The target was an antibiotic biosynthesis monooxygenase from Pseudomonadota.

Target sequence: MSIRVTLNCQVKANQFAELRPFLEANLPNVRGFKGNRKVTVLFDDASGEMLLDEEWASVEHHQSYIAFISENGVLAQLQSFLACAPDIKYFKTLDI

Starting minibinder sequence: DDEDEDEDEDEDGGSSWINRYFDNIDVKDDDDFARNIARLLTMRADFRALIRRYRRNGADRGRLRNAKRSRRAVKRQLRRFRRLRRALQQ

Computed backbone of the complex, before any changes:
């Protein structure tokens, strides 16, 4: 039983080059957090959109992670690269 | 072991959020220790790969220092969790 989490992010013009090393340094931490099962980063050069495609044991585990990085400043650092707040959605995987 | 990677002093407070997180999680049984040890081993491998890439690509000194600090924190926590797991099994 798991949940798919998507964060759709509009990256500020010309800021992906600085965002990339930030992600490289922080993704191991995401993968080490209780409940994280997978995180994949997708980027569309044409639109400047980034998709964080994640799998978590539950919504509550992901919300705990968000709370943790809100308190330690990592969320604010991520948001400094973005034109607007990430669009966060939760999906269940259907057996079809 | 990379002895030369520990020459920099950790003047930014000594603790990364890695230490803060792992020092404070609730670990109840051997399975929890095993899962967290597995997470720490994966993190260690990821930071070693990042450090190798930063050295190869000439990343700025600050990025390299931060990656090394993260790996040191992971190594500390790995030793700590293994010690605590052994104590639980006694």
């Amino acid at each position: 039983m798991s949940i798919r989490v998507t964060l759709n992010c509009q990256v500020k013009a010309n800021q992906f080059a600085e965002l990339r090393p930030f992600l490289e340094a922080n993704l191991p931490n995401v993968r080490g957090f209780k409940g994280n099962r997978k995180v994949t980063v997708l980027f569309d050069d044409a639109s400047g959109e980034m998709l964080l495609d994640e799998e978590w044991a539950s919504v509550e585990h992901h919300q705990s992670y968000i709370a943790f990085i809100s308190e330690n400043g990592v969320l604010a650092q991520l948001q400094s690269f973005l034109a607007c707040a990430p669009d966060i959605k939760y999906f269940k995987t259907l057996d079809i | 072991d990379d002895e030369d990677e520990d020459e920099d002093e950790d003047e930014d407070g000594g603790s990364s959020w890695i230490n803060r997180y792992f020092d404070n999680i609730d670990v109840k049984d051997d399975d929890d220790f095993a899962r967290n040890i597995a997470r720490l081993l994966t993190m260690r491998a990821d930071f070693r790969a990042l450090i190798r890439r930063y050295r190869r690509n000439g990343a700025d000194r600050g990025r390299l220092r931060n990656a090394k600090r993260s790996r040191r924190a992971v190594k500390r926590q790995l030793r700590r969790f293994r010690r605590l797991r052994r104590a639980l099994q006694q």

All structures and binding outcomes described here came from computation, and none was measured.

## Candidate 1: positions 17 and 21

Threonine in place of Trp17 and methionine in place of Tyr21, both in the binder's second helix, greatly increased predicted affinity. Trp17 had touched target Asn29 and Phe68, whereas threonine met only Phe68. Tyr21 had rested against target Phe33 and Phe68 and hydrogen-bonded to the Lys34 backbone. Methionine gave up that bond but kept both phenylalanines and also reached target Asn29 and Gly32, perhaps because a flexible nonpolar chain fitted better than a ring.

Binder Arg20 gained contact with target Phe68, while binder Ile18 loosened from Asn29, and binder Asp46 and Arg63 lost salt bridges to target Arg31 and Glu18, respectively. Neither replacement could be credited alone, and both were carried forward.

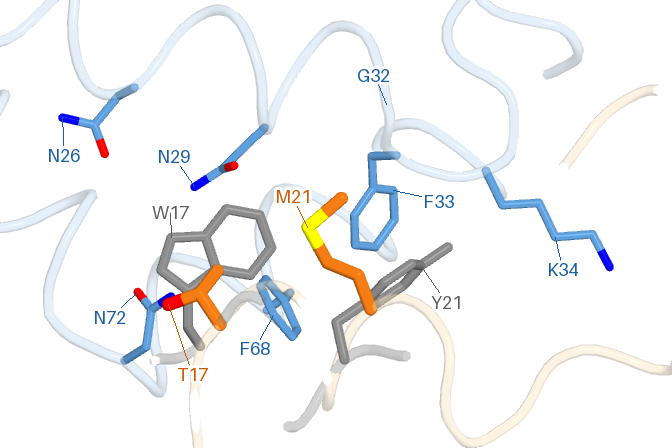
Thr17 and Met21 near target Asn29, Gly32, Phe33 and Phe68, with old side chains in gray, new ones in orange and target residues in blue. Throughout, dashed lines are the polar contacts of just the one model drawn; a bond that most other predictions lack is treated as absent in the text.

## Candidate 2: position 46

Asparagine in place of Asp46, in the binder's third helix, was predicted to be very harmful. Aspartate had lain against target Pro28, but the binder now adopted a different pose, with asparagine at target Ala25. Since the two side chains are similar in size, the negative charge may have helped to position the helix.

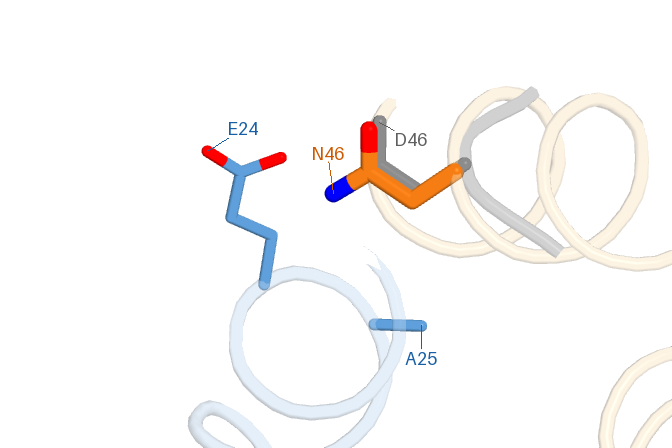
Asparagine in place of Asp46 near target Glu24 and Ala25, with the old binder laid onto the new pose.

## Candidate 3: positions 20 and 43

With threonine in place of Arg20 and glutamine in place of Met43, predicted affinity fell sharply. Arginine had touched target Phe68 and formed a salt bridge with Glu71, while the short, neutral threonine made no lasting contact. In an altered pose, glutamine met target Asn29 instead of the Pro28 and Gly32 that methionine had covered. Either loss could have been responsible.

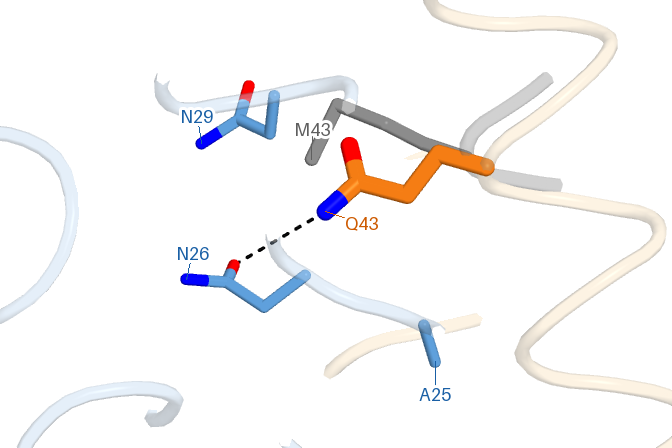
Glutamine in place of Met43 near target Ala25, Asn26 and Asn29, with the old binder laid onto the new pose.

## Candidate 4: position 53

Proline in place of Arg53 caused a large decrease in predicted affinity. Arginine had paired with target Glu24, and without it the binder could not be placed reliably. Proline removed the positive charge and may also have distorted the third helix.

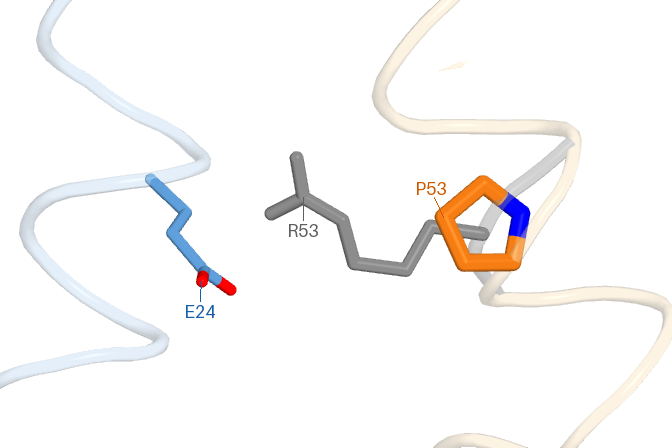
Proline in place of Arg53 near target Glu24, with the variant laid onto the earlier pose.

## Candidate 5: positions 32 and 46

Asparagine in place of Asp32 and glutamate in place of Asp46 were together predicted to be very harmful. These third-helix aspartates had grazed target Lys34 and rested on Pro28, respectively, and no dependable pose remained. Keeping a negative charge at position 46 was therefore not enough in this pair, although the longer side chain and the neutralized position 32 could not be judged separately.

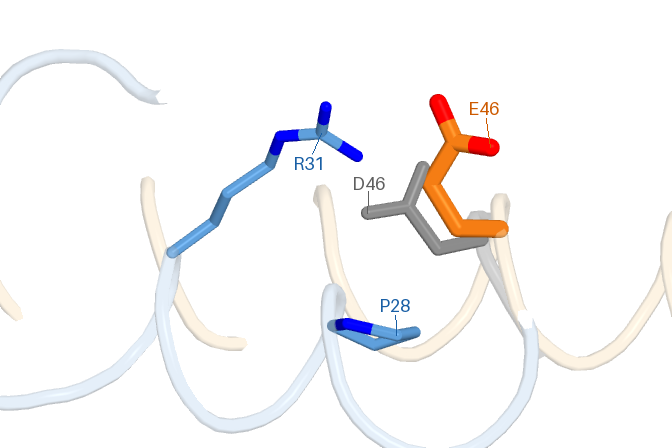
Glutamate in place of Asp46 near target Pro28 and Arg31, with the variant laid onto the earlier pose.

## Candidate 6: positions 32 and 63

Predicted affinity also dropped steeply with asparagine in place of Asp32 and glutamate in place of Arg63. Arg63, in the binder's fourth helix, had touched target Pro21, and the variant's placement was uncertain. Removing an acid near target Lys34 and introducing one near target Glu18 could each have worsened the match of charges.

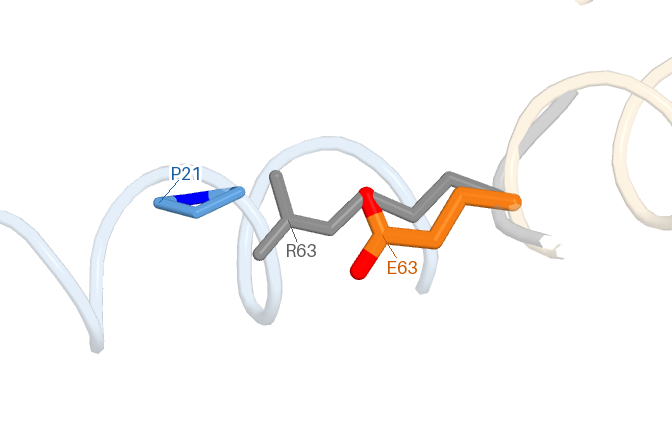
Glutamate in place of Arg63 near target Pro21, with the variant laid onto the earlier pose.

## Candidate 7: position 21

Histidine in place of Met21 greatly decreased predicted affinity. Much like the original tyrosine, it touched target Phe33 and Phe68 and hydrogen-bonded to the Lys34 backbone. It also lay against Lys34, and binder Ile18 returned to target Asn29, but methionine's contacts with Asn29 and Gly32 were lost. Flexible nonpolar packing thus appeared more valuable here than a ring offering a hydrogen bond.

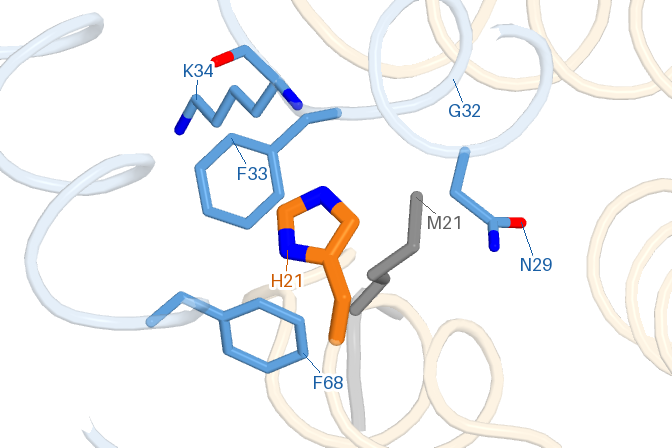
Histidine in place of Met21 among target Asn29, Gly32, Phe33, Lys34 and Phe68.

## Candidate 8: position 18

Asparagine in place of Ile18, in the second helix, was predicted to do substantial harm. Isoleucine had only brushed target Asn29, yet the variant had no convincing pose. So slight a contact did not explain the result, and the nonpolar side chain may instead have supported the binder's own fold.

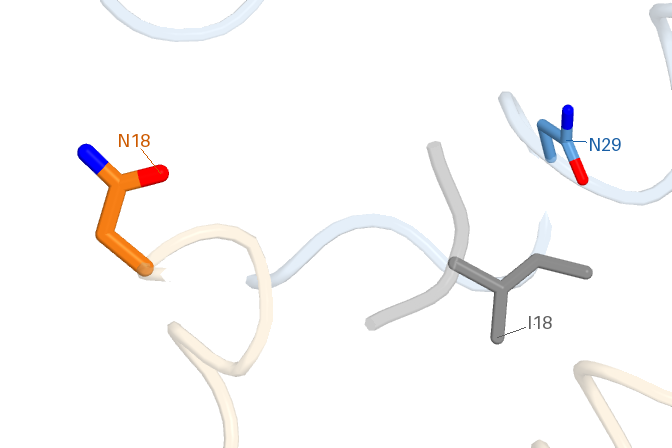
Asparagine in place of Ile18 near target Asn29, with the variant laid onto the earlier pose.

## Candidate 9: position 22

With tyrosine in place of Phe22, predicted affinity decreased. This second-helix phenylalanine had made marginal contact with target Gly32, and tyrosine added a hydrogen bond to that residue's backbone. The new bond may not have repaid the cost of drawing a hydroxyl group out of water.

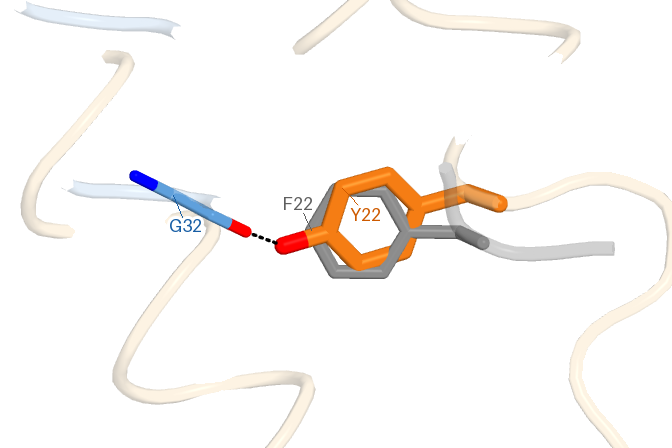
Tyrosine in place of Phe22 beside target Gly32.

## Candidate 10: position 53

Tyrosine in place of Arg53 was predicted to be very harmful. The salt bridge to target Glu24 disappeared, and the binder took another pose with tyrosine against target Pro21. As tyrosine is much easier than proline to accommodate in a helix, the missing charge pair was the simplest explanation for both results at this position.

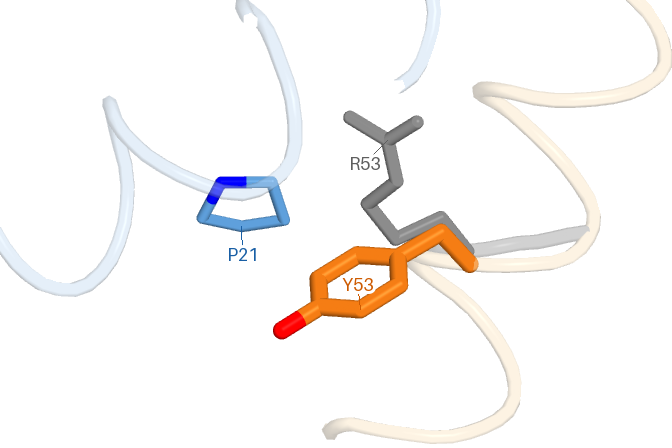
Tyrosine in place of Arg53 near target Pro21, with the old binder laid onto the new pose.

## Candidate 11: position 14

With alanine in place of Gly14, predicted affinity increased. Neither residue made lasting contact with the target, so contacts at this position did not explain the gain. Alanine favors helices more than glycine does and may have steadied the second helix, which carried Thr17, Arg20 and Met21. The replacement was retained in the best design so far.

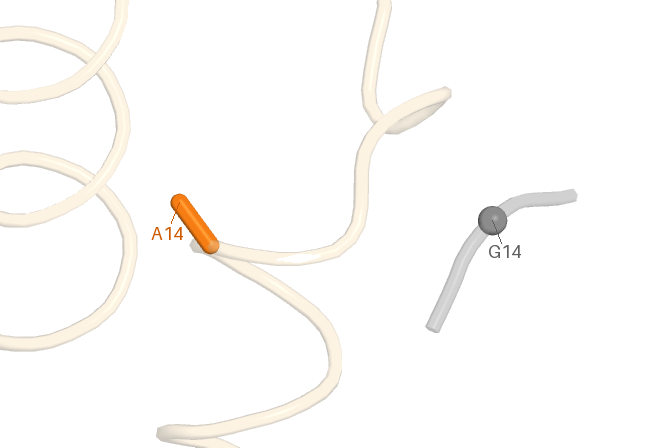
Alanine in place of Gly14, with the old binder laid onto the new pose and no target residue close enough to draw.

## Candidate 12: position 43

Isoleucine in place of Met43 was predicted to be harmful. In the best design so far, methionine spanned target Pro28, Asn29 and Gly32, but the shorter, branched isoleucine reached only Gly32. Binder Thr17 picked up target Asn29 and binder Arg39 hydrogen-bonded to the Gly32 backbone, while binder Arg20 lost its salt bridge to Glu71. Position 43 seemed to need reach as well as nonpolar character.

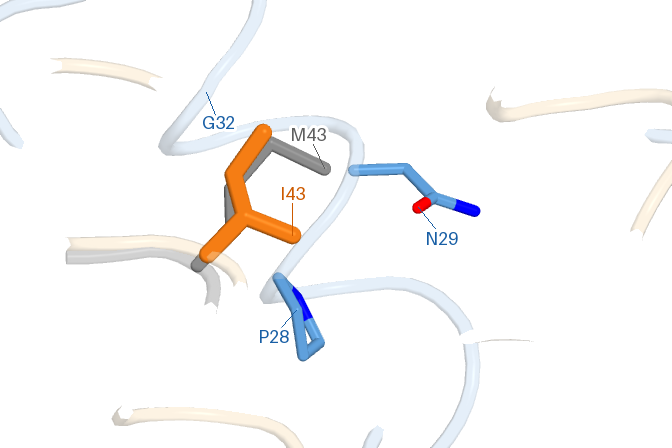
Isoleucine in place of Met43 beside target Pro28, Asn29 and Gly32.

## Candidate 13: positions 39 and 50

A large fall in predicted affinity followed from asparagine in place of Arg39 and tyrosine in place of Leu50. These third-helix residues had lain against target Gly32 and Lys34, and against Glu24, respectively. No reliable pose emerged. Asparagine may have been too short or tyrosine too bulky, but neither was tested alone.

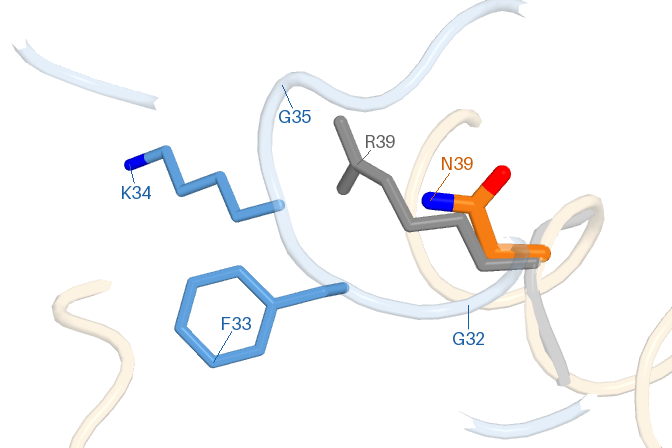
Asparagine in place of Arg39 near target Gly32, Phe33, Lys34 and Gly35, with the variant laid onto the earlier pose.

## Candidate 14: positions 46 and 63

Asparagine in place of Asp46, combined with leucine in place of Arg63, greatly lowered predicted affinity. Asp46 had rested on target Pro28, and Arg63 had by this stage regained its salt bridge to target Glu18 while still touching Pro21. The variant could not be docked with confidence. Leucine could not form that bridge, but its share was unclear because Asn46 alone had already been predicted to be very harmful.

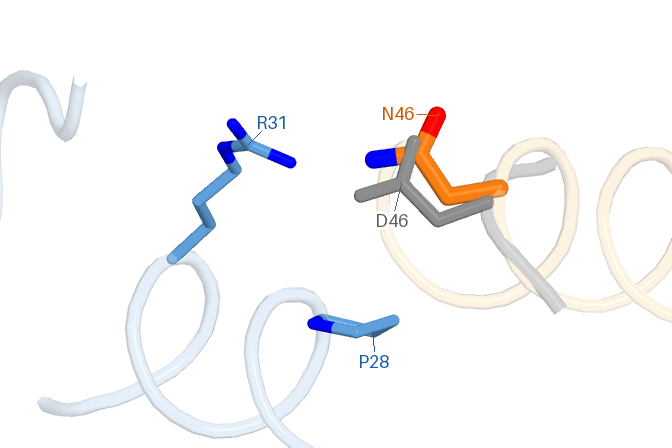
Asparagine in place of Asp46, from the pair with Leu63, near target Pro28 and Arg31, laid onto the earlier pose.

## Candidate 15: positions 36 and 46

Valine in place of Asn36 and asparagine in place of Asp46 were predicted to be highly damaging. Asn36, in the third helix, had no stable target contact to lose, yet the binder's position became uncertain. Changing the aspartate at target Pro28 could have sufficed, so little was learned about valine.

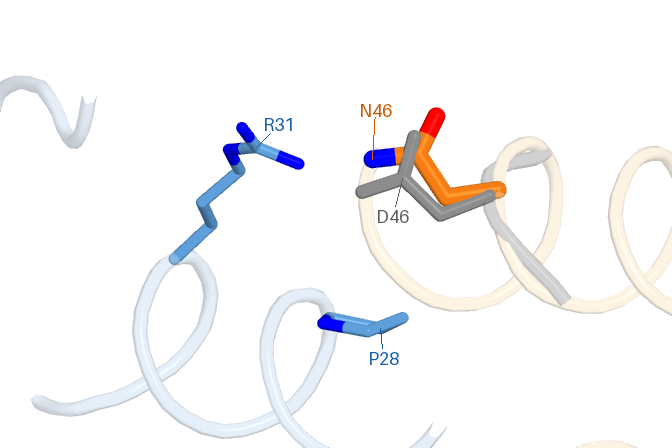
Asparagine in place of Asp46, from the pair with Val36, near target Pro28 and Arg31, laid onto the earlier pose.

## Candidate 16: positions 42 and 51

With isoleucine in place of Thr42 and valine in place of Ile51, predicted affinity decreased markedly. Neither third-helix position held a steady contact with the target before or after, although binder Arg20 lost its salt bridge to target Glu71. The contacts did not reveal why, and a change in the binder's internal packing was one possibility.

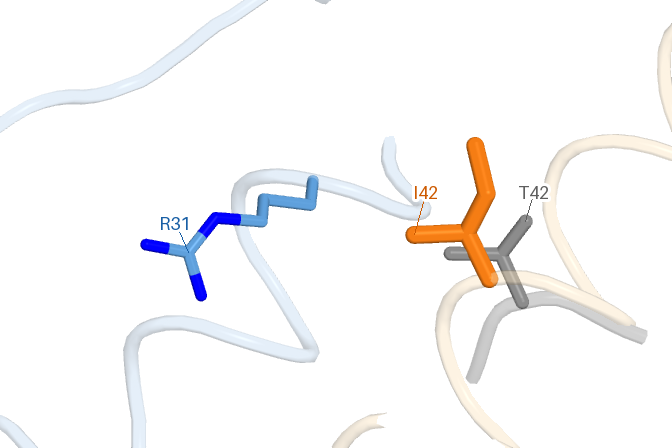
Isoleucine in place of Thr42 near target Arg31.

## Candidate 17: position 46

Glycine in place of Asp46 was predicted to be very harmful. It removed the side chain that had met target Pro28, and no trustworthy pose remained. Glycine may have loosened the helix, but the asparagine and glutamate results were also consistent with a need for a short acidic side chain. Attraction to nearby target Arg31 might have contributed, even without the original salt bridge.

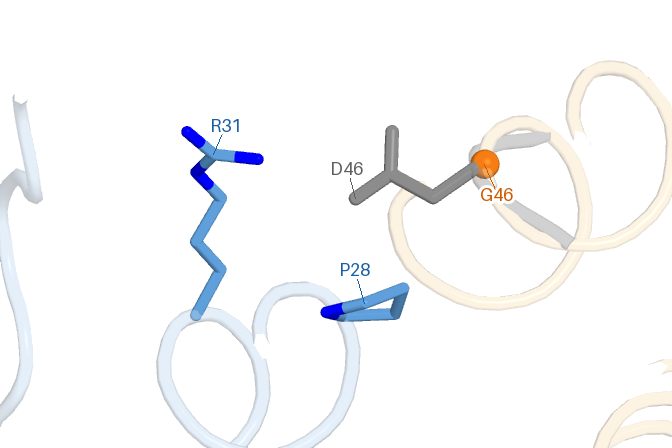
Glycine in place of Asp46 near target Pro28 and Arg31, with the variant laid onto the earlier pose.

## Candidate 18: positions 20 and 50

Methionine in place of Arg20 and alanine in place of Leu50 sharply reduced predicted affinity. Methionine preserved the contact with target Phe68 but could not pair with Glu71, and alanine no longer reached target Glu24. Binder Met43 also slipped from target Asn29. Both the lost charge and the lost bulk may have contributed.

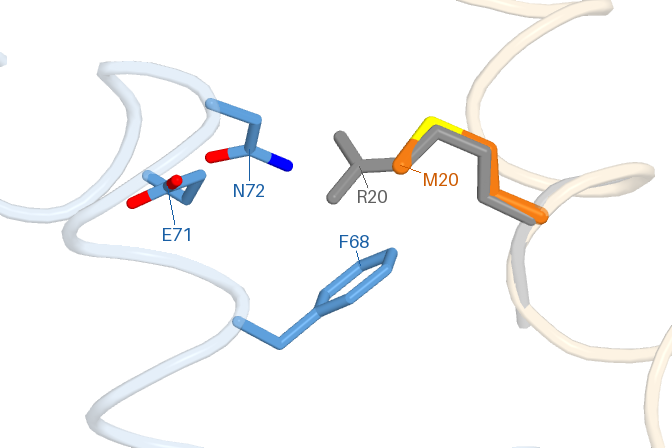
Methionine in place of Arg20 near target Phe68, Glu71 and Asn72.

## Candidate 19: positions 17 and 26

Isoleucine in place of Thr17 and proline in place of Asp26 were predicted to be harmful. Isoleucine touched target Phe68 as threonine had, and position 26, in a binder loop, stayed free of lasting target contact. Binder Arg20 again lost its salt bridge to target Glu71. A larger neighbor or a stiffer loop might have displaced it.

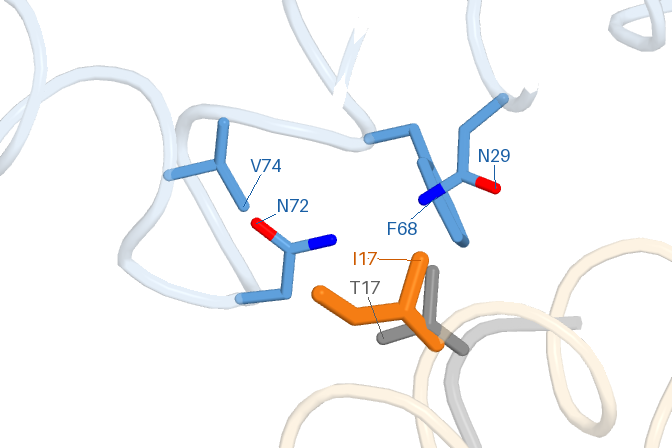
Isoleucine in place of Thr17 near target Asn29, Phe68, Asn72 and Val74.

## The final design and the target's preferences

The best design overall was candidate 11, which carried Ala14, Thr17 and Met21. Its interface was modelled with confidence, and its predicted affinity was far above that of the starting design.

Final sequence: DDEDEDEDEDEDGASSTINRMFDNIDVKDDDDFARNIARLLTMRADFRALIRRYRRNGADRGRLRNAKRSRRAVKRQLRRFRRLRRALQQ

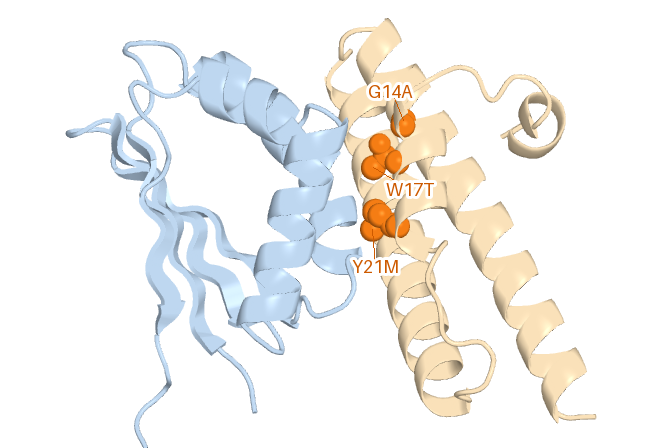
The final complex, with the target in pale blue, the binder in pale orange and side chains that differ from the start as orange spheres.

At the center of the interface, the predictions favored long, flexible, nonpolar side chains: binder Met21 against target Asn29, Gly32, Phe33 and Phe68, and binder Met43 across Pro28, Asn29 and Gly32. They also favored aspartate at binder position 46, beside target Pro28, and alanine over glycine at position 14. Binder Thr17 on Phe68, Arg39 on Gly32 and Lys34, Phe47 on Pro28 and Leu50 on Glu24 completed the packing, although none was tested in isolation.

Around this center, the predictions favored complementary charges. The clearest case was binder Arg53 with target Glu24. Binder Arg20 with Glu71, Arg63 with Glu18 and Asp32 with Lys34 also formed salt bridges in the final model, but these residues were replaced only alongside others.

The predictions argued against removing these charges, shortening the side chain at position 43, or making positions 18, 21 and 22 more polar, even where that offered a hydrogen bond to the target's backbone.